The starting design is a 125-residue nanobody modelled against a UDP-glucuronosyltransferase from Strongyloidea, possibly just one domain of the enzyme.

Target: MANVNEFSETPRPTANIIRYIGGATIYDAKPLSEDLDEILNERALTVLFSMGSLAQSKNMPDRMKKDIIDTFASYPNVTFIWKYESDDIDVATYVNIHLMKWVPQTDLLADKRLSLFVTHGGMNSMLEAIFHGKPMVVVPLFGDQQLNSKIAKKRRVGILIERHNLNRKTLTEAFQNTLTNR

Starting design: QVQLVESGGGSVQAGGSLRLSCVASGDISSFELVGWFRQAPGKEREGVAALAIENGRKYYADSVKGRFTVSLDNAKNTVYLQMNSLKPEDTALYYCAAIKDIEYGLSPLPALDYWGQGTQVTVSA

Predicted complex (target, then binder):
């Protein structure tokens, strides 16, 4: 059986989880990468911002990217991990913003230090967050992630921000409800 | 309408096995996620093992991976938790829980719609 829960962004590969074959057991405990573990320890609150693999963040309109950066910058006591697929934006002046081309989403969602998951609302991502009890902000994308938000009647999974409304105001409101309202 | 009823809890010594059952009064195939959650004294409730109904994807807490298996029998409207190599730290009240429709809302906290009353598992050293 292949390793199903091992993701790493470290320059050093971690050992794979070794399946049981014929009663034999081989140890394969994989911690988070050293870099990611340090990031998770930087601040009391950490947010994962990931739009999944099909609708990459690098393809957002420039104004939306700016609004996201400005919002993250306005929370200097919160660490933001942003799954971002290219080098076309510069966040080096913001010590609380970390761009990563690949993130170990399963490991992050299992980690108690992760405070909030901002997601496009893919079914697998939402069910994984629900299983781990992670608060969510959901920003649905067009196509197969479309949801019937106009008829939503109960609070079950997370705060919805429709894509055309993803801006500094709405993202700030969502963060106020998720990071400071306990 | 839907009720979840757990059974199979009990006392066992470390290294032992138990099988929990959760019978749904409604059609369990209509859920998005069904699974097992536990709460030990003085601790927060945590996910143990769960199954996405549409695609069969399974989720496990790291502490139980390789020891516990979640499975579904649609014909019996029952979800199972096979617990092997039990440890004292597995002692908890185990709940069957499910979500039927994923709806967005004004609250960020995920909430499962249906919960059983729980079955106690006690593992002695």
């Amino acid at each position: 059986m292949a390793n199903v829960n091992e993701f790493s962004e470290t320059p050093r590969p971690t050992a794979n989880i070794i399946r049981y074959i014929g009663g034999a057991t081989i140890y394969d405990a994989k911690p988070l990468s050293e870099d990611l573990d340090e990031i998770l320890n930087e601040r009391a609150l950490t947010v994962l911002f990931s739009m999944g693999s099909l609708a990459q963040s690098k393809n957002m309109p420039d104004r939306m990217k700016k609004d996201i950066i400005d919002t993250f910058a306005s929370y200097p006591n919160v660490t933001f991990i942003w799954k971002y697929e290219s080098d076309d934006i510069d966040v080096a002046t913001y010590v609380n913003i970390h761009l990563m081309k690949w993130v170990p989403q399963t490991d992050l969602l299992a980690d108690k230090r992760l405070s909030l998951f901002v997601t496009h609302g893919g079914m697998n991502s939402m069910l994984e967050a629900i299983f781990h009890g992670k608060p969510m902000v959901v920003v649905p994308l067009f196509g197969d992630q479309q949801l019937n938000s106009k008829i939503a009647k109960k609070r079950r999974v997370g705060i919805l921000i429709e894509r055309h409304n993803l801006n500094r105001k709405t993202l700030t409101e969502a963060f106020q409800n998720t990071l400071t309202n306990r | 309408q839907v009720q979840l009823v757990e059974s199979g809890g009990g006392s066992v010594q470390a290294g032992g096995s138990l099988r929990l059952s959760c019978v749904a009064s409604g059609d369990i195939s209509s859920f998005e996620l069904v699974g097992w959650f536990r709460q030990a004294p003085g601790k927060e409730r945590e996910g143990v093992a769960a199954l996405a109904i549409e695609n069969g994807r399974k989720y496990y807490a790291d502490s139980v991976k390789g020891r516990f298996t979640v499975s579904l029998d649609n014909a019996k409207n029952t979800v199972y938790l096979q617990m092997n190599s039990l440890k004292p730290e597995d002692t908890a009240l185990y709940y069957c829980a499910a979500i039927k429709d994923i709806e967005y809302g004004l609250s960020p906290l995920p909430a499962l719609d249906y919960w059983g009353q729980g079955t106690q598992v006690t593992v002695s050293a």

Numbering is sequential along each chain, without an antibody scheme. Every structure here is computed, and every verdict on binding is a prediction from a modelled interface score rather than a measurement.

The binder's CDR2 meets a helical surface: A50 rests on target F131, Y59 on target L127, E128 and F131, and N55 hydrogen-bonds to target N124. CDR3 supplies the rest, with hydrophobic packing, backbone hydrogen bonds and a salt bridge from binder D113 to target R156. This is the first working design.

## Trial 1

Problem: Binder Y59 covers target L127, E128 and F131, and binder G105 makes a backbone hydrogen bond to target G158. What does Y59F+G105N do?

Solution: Predicted binding is unchanged. F59 keeps the same partners, suggesting the hydroxyl is dispensable. N105 bonds to target R155's backbone and touches R156, while binder P108 loses its bond to target M136.

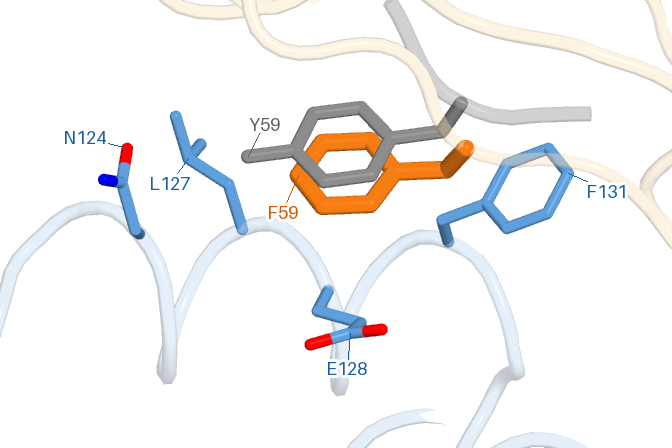
Y59F beside target N124, L127, E128 and F131, with the old side chain gray, the new one orange and the target blue. These views use one predicted model apiece and draw its polar contacts as dashes; some don't hold up in repeat predictions, and the text doesn't count them.

## Trial 2

Problem: Binder N55 hydrogen-bonds to target N124. How does N55T fare?

Solution: The substitution is predicted to be harmless, and the working design stays. T55 has no lasting contact, but binder I102 gains a backbone bond to target K154, which may compensate.

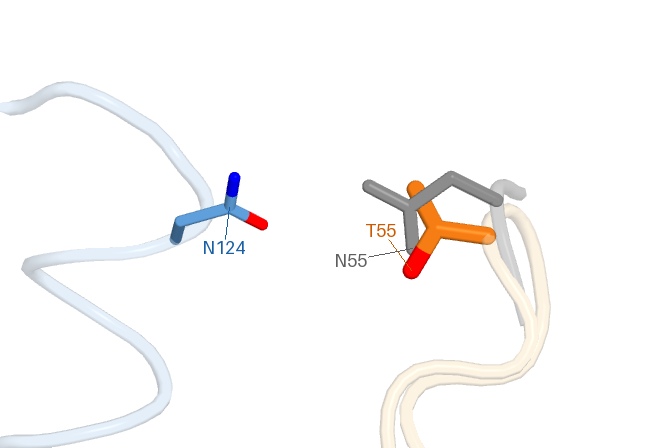
N55T beside target N124.

## Trial 3

Problem: Binder Y59 lies on target L127, E128 and F131, while binder L106 grazes target G158 and I159. What follows from Y59F+L106W?

Solution: The pair is computed to be neutral. F59 again holds its contacts. W106 settles against target I159, N177 and T178, but binder P108 loses I159, T178 and M136, so the large ring seems to replace contacts more than add them.

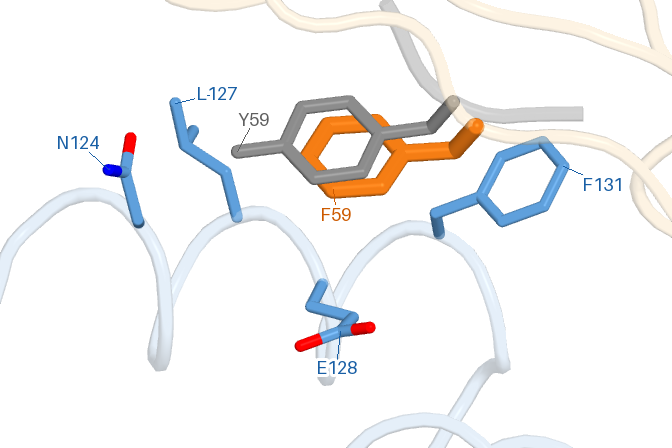
Y59F with target N124, L127, E128 and F131.

## Trial 4

Problem: Binder L106 and S107 only skim the target around G158 and I159. What is the effect of L106P+S107R?

Solution: By the score, the variant ties with the working design. Both new residues remain marginal, which may explain why such different chemistry matters so little.

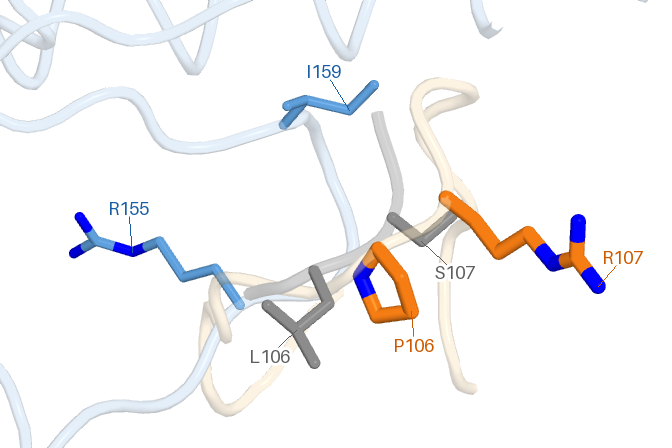
L106P+S107R near target R155 and I159.

## Trial 5

Problem: Binder N55 bonds to target N124, and binder P110 nestles against target I130, G133 and K134. What happens with N55W+P110G?

Solution: The variant is less likely to bind, by the model, and is dropped. It cannot be placed reliably. Since N55T was tolerated, tryptophan's bulk or the loss of proline's rigid ring is a likelier cause than the missing hydrogen bond.

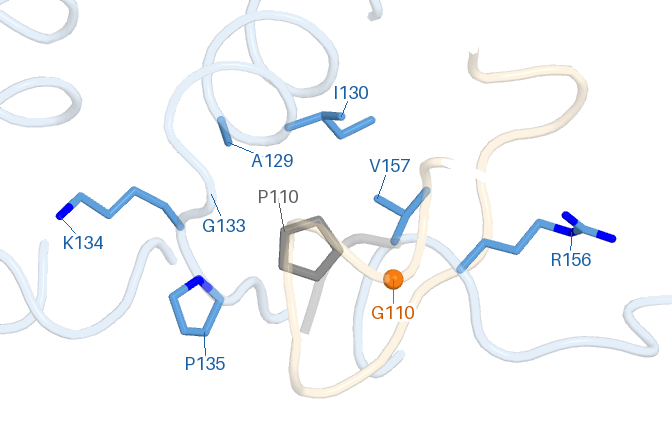
P110G laid onto the earlier pose, near target I130, G133, K134 and P135.

## Trial 6

Problem: Binder E32 in CDR1 brushes target M123 and L127, and binder I99 in CDR3 brushes target I130 and V157. How does E32L+I99L compare?

Solution: Predicted binding is improved, and this becomes the working design. The binder shifts and L99 packs against target I130, while L32 stays peripheral. Removing a charge beside hydrophobic residues may help, as may leucine's different branching, but the two effects cannot be separated.

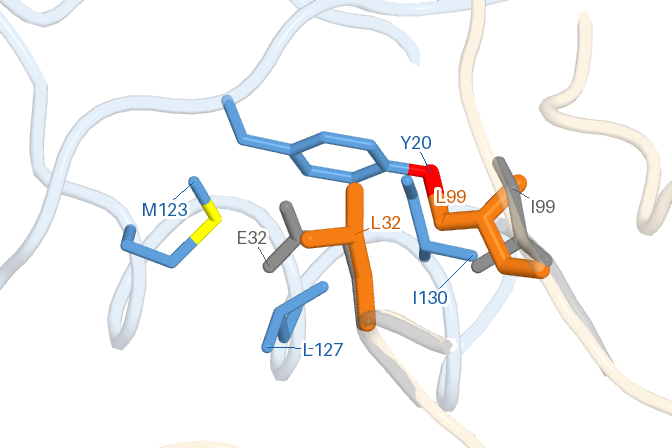
E32L+I99L near target M123, L127 and I130, with the old binder laid onto the new pose.

## Trial 7

Problem: Binder L33 lightly touches target L127 and I130, and binder E103 lightly touches target R156. What does L33V+E103Y bring?

Solution: It is computed to be strongly unfavorable and is discarded. No dependable pose emerges, so contacts cannot explain the result. Valine may underfill the space by the helix, or tyrosine may crowd the loop.

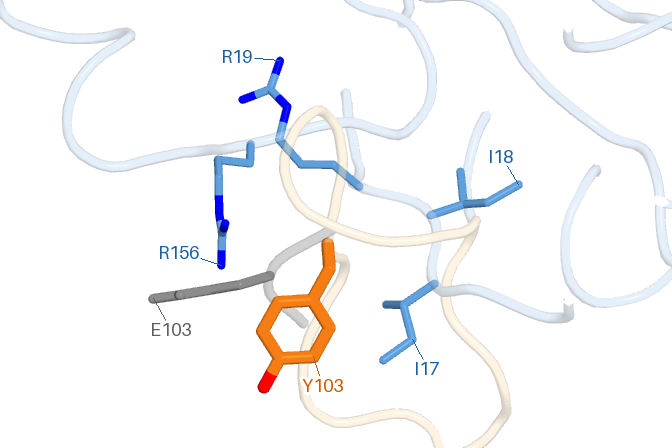
E103Y laid onto the earlier pose, near target I17, I18, R19 and R156.

## Trial 8

Problem: Binder I102 now has no persistent contact, and binder G105 just reaches target G158. What comes of I102L+G105L?

Solution: The variant is about as likely to bind, by the model, and is not kept. In a shifted pose, L102 meets target M123 and L105 meets target I130. Binder P110 loses target I130 and K134, and binder Y104 loses target V157, perhaps cancelling the gains.

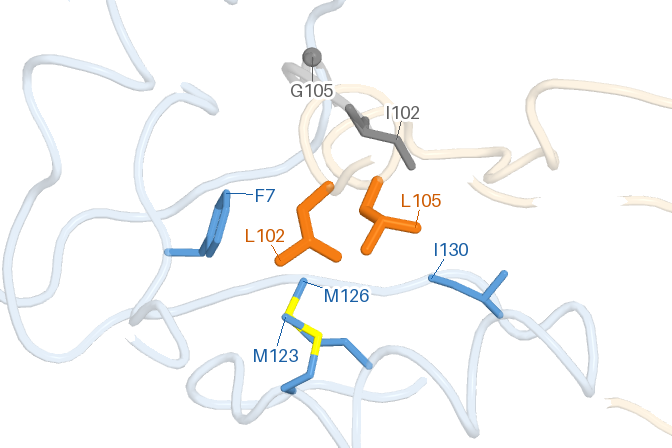
I102L+G105L near target M123, M126 and I130, with the old binder laid onto the new pose.

## Trial 9

Problem: Binder S107 holds no stable contact with the target. What does S107N do?

Solution: The working design stands, with predicted binding unchanged. The pose moves, N107 only skims target R156 through I159, and binder Y104 leaves target V157. The amide apparently finds no firm partner.

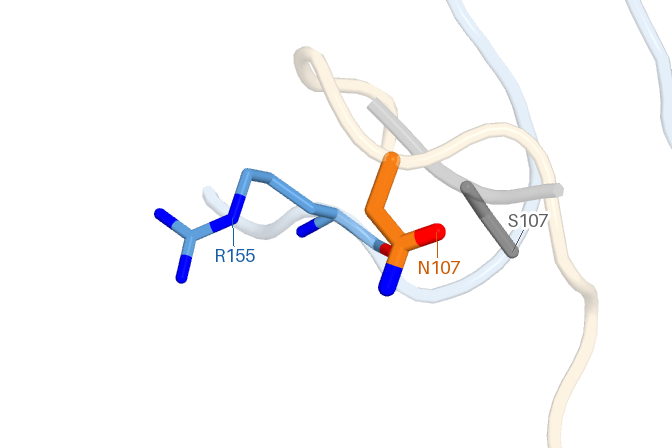
S107N near target R155, with the old binder laid onto the new pose.

## Trial 10

Problem: Binder G56 in CDR2 has no regular target partner. How does G56T fare?

Solution: It is predicted to be harmless, but offers no gain. Although the pose shifts, T56 also stays clear of the target, so this position probably lies outside the interface.

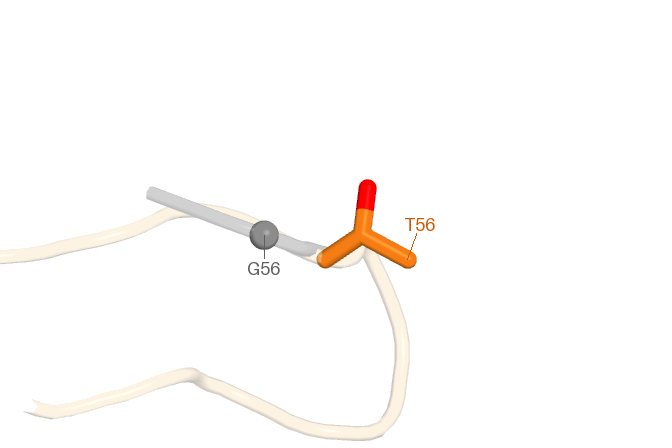
G56T, with no target residue close enough to draw.

## Trial 11

Problem: Binder L99 rests against target I130, and binder P108 grazes target P135. What follows from L99V+P108S?

Solution: The pair is level with the working design by the score, and is set aside. The binder moves, the shorter V99 scarcely reaches target I130, S108 has no steady partner, and binder P110 loses target K134. These losses leave the tie unexplained, and caution against crediting L99 alone for trial 6.

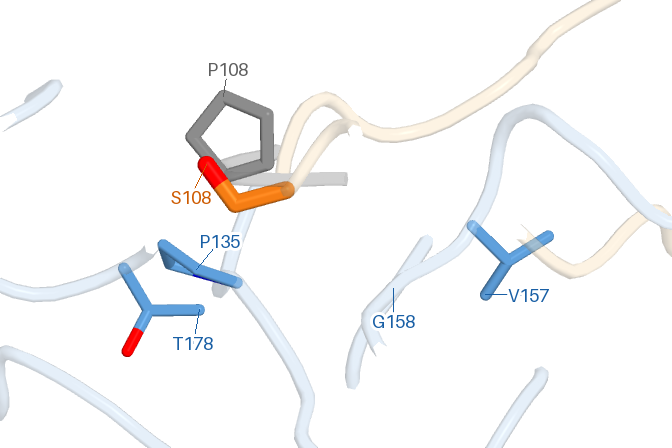
P108S near target P135, V157, G158 and T178, with the old binder laid onto the new pose.

## Trial 12

Problem: Binder E103 sits at the edge of target R156, and binder S107 lacks a steady contact. What is the effect of E103S+S107N?

Solution: The variant is more likely to bind, by the model, and becomes the working design. In the new pose, S103 makes a backbone bond with target V157, while N107 only brushes target G158. Binder A111 and D113 regain their backbone bond and salt bridge to target R156, and binder Y104 trades target V157 for L147. S107N alone was neutral, which points to E103S, by itself or in combination. A small side chain may let the backbones approach.

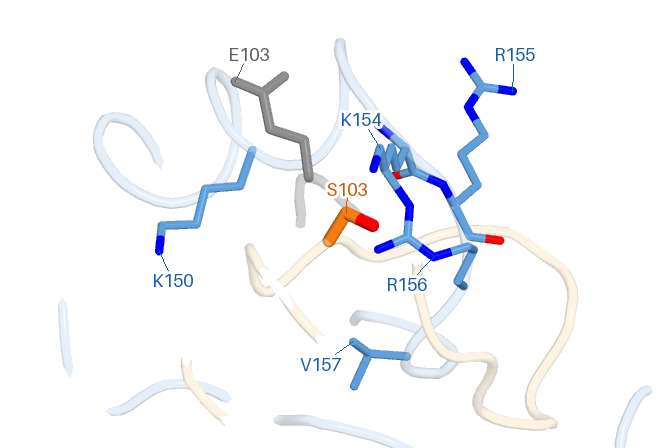
E103S near target K154, R155, R156 and V157, with the old binder laid onto the new pose.

## Trial 13

Problem: Binder G105 again shares a backbone hydrogen bond with target G158. How does G105A compare?

Solution: The substitution is predicted to be helpful and joins the working design. The pose shifts, bringing A105 against target I130 and binder P110 against target P135, while binder S103's bond to target V157 disappears. Leucine also reached I130 in trial 8 without a net gain, so the benefit may lie in a methyl group that fits without displacing P110.

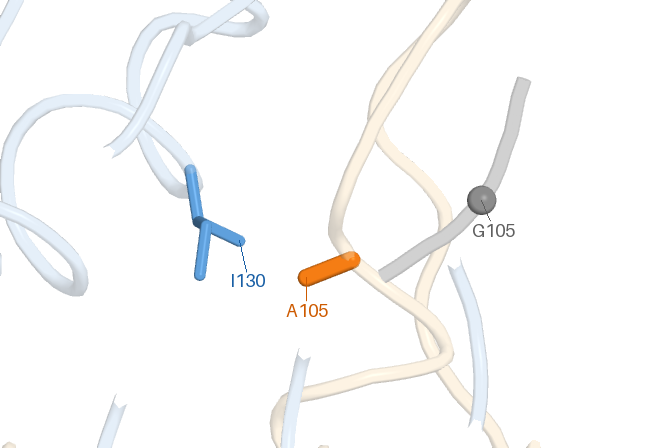
G105A beside target I130, with the old binder laid onto the new pose.

## Trial 14

Problem: Binder Y104 by now has no consistent target contact. What happens with Y104V?

Solution: The change is computed to be neutral and is not adopted. V104 makes no lasting contact either, so the aromatic ring seems unnecessary in this pose.

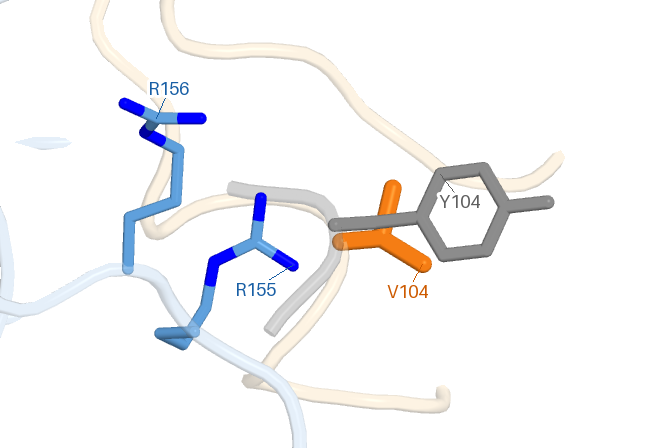
Y104V near target R155 and R156.

## Trial 15

Problem: Binder D101 has no steady partner, while binder I102 leans on target M126. What does D101R+I102L bring?

Solution: The variant is far inferior by the score and is rejected. It has no trustworthy pose. I102L was tolerated in trial 8, though in another setting, so suspicion falls on D101R. Reversing the charge could disturb CDR3 or repel target K154, R155 and R156.

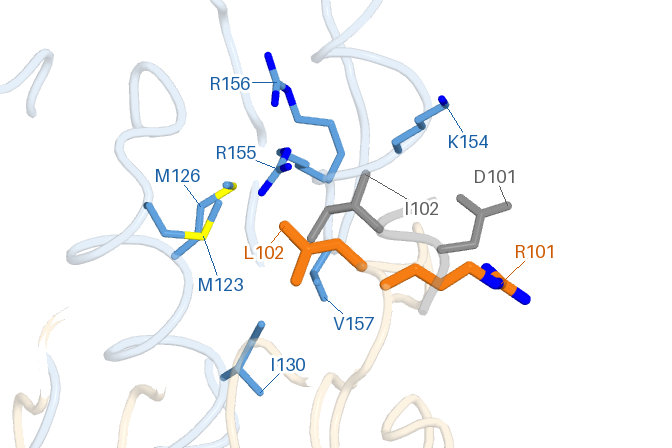
D101R+I102L near target M123, M126, I130 and K154 through V157.

## What the target wants

The best design comes from trial 13 and carries E32L+I99L+E103S+G105A+S107N. It is predicted to bind far better than the start, with moderate confidence in the modelled interface.

Final design: QVQLVESGGGSVQAGGSLRLSCVASGDISSFLLVGWFRQAPGKEREGVAALAIENGRKYYADSVKGRFTVSLDNAKNTVYLQMNSLKPEDTALYYCAALKDISYALNPLPALDYWGQGTQVTVSA

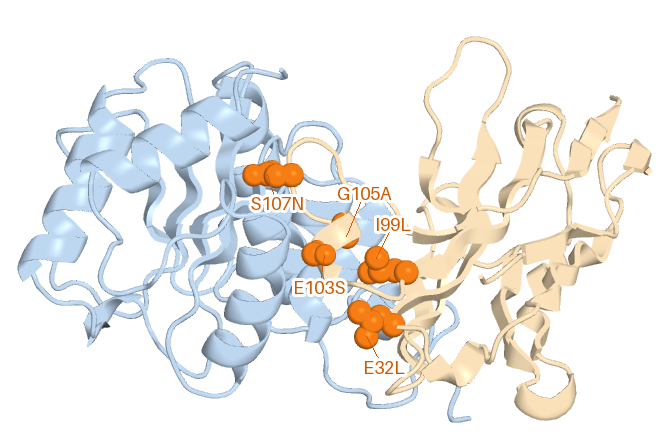
The final complex, with the target pale blue, the binder pale orange and the changed side chains as orange spheres.

The predictions favor hydrophobic cover for the target's helical surface. Binder L33 and Y59 meet target L127, and binder F37, A50 and Y59 surround target F131. Binder L99 and A105 share target I130, and binder I102 covers target M126. Beyond the helix, binder P110 fits target G133, K134 and P135, and binder L106 rests on target M136.

Either aromatic ring tried at binder position 59 appears adequate, while 103 and 105 do best with small side chains: serine, which ends up in a hydrogen bond with target R156 involving the backbone, and alanine. Binder N55's bond to target N124 seems optional, and binder positions 56, 104 and 107 tolerate the changes tried.

The predictions disfavor N55W+P110G and, most strongly, L33V+E103Y and D101R+I102L. Though no single substitution is isolated in these pairs, they suggest keeping binder L33 and P110, and avoiding bulky rings at 55 and 103 and positive charge at 101.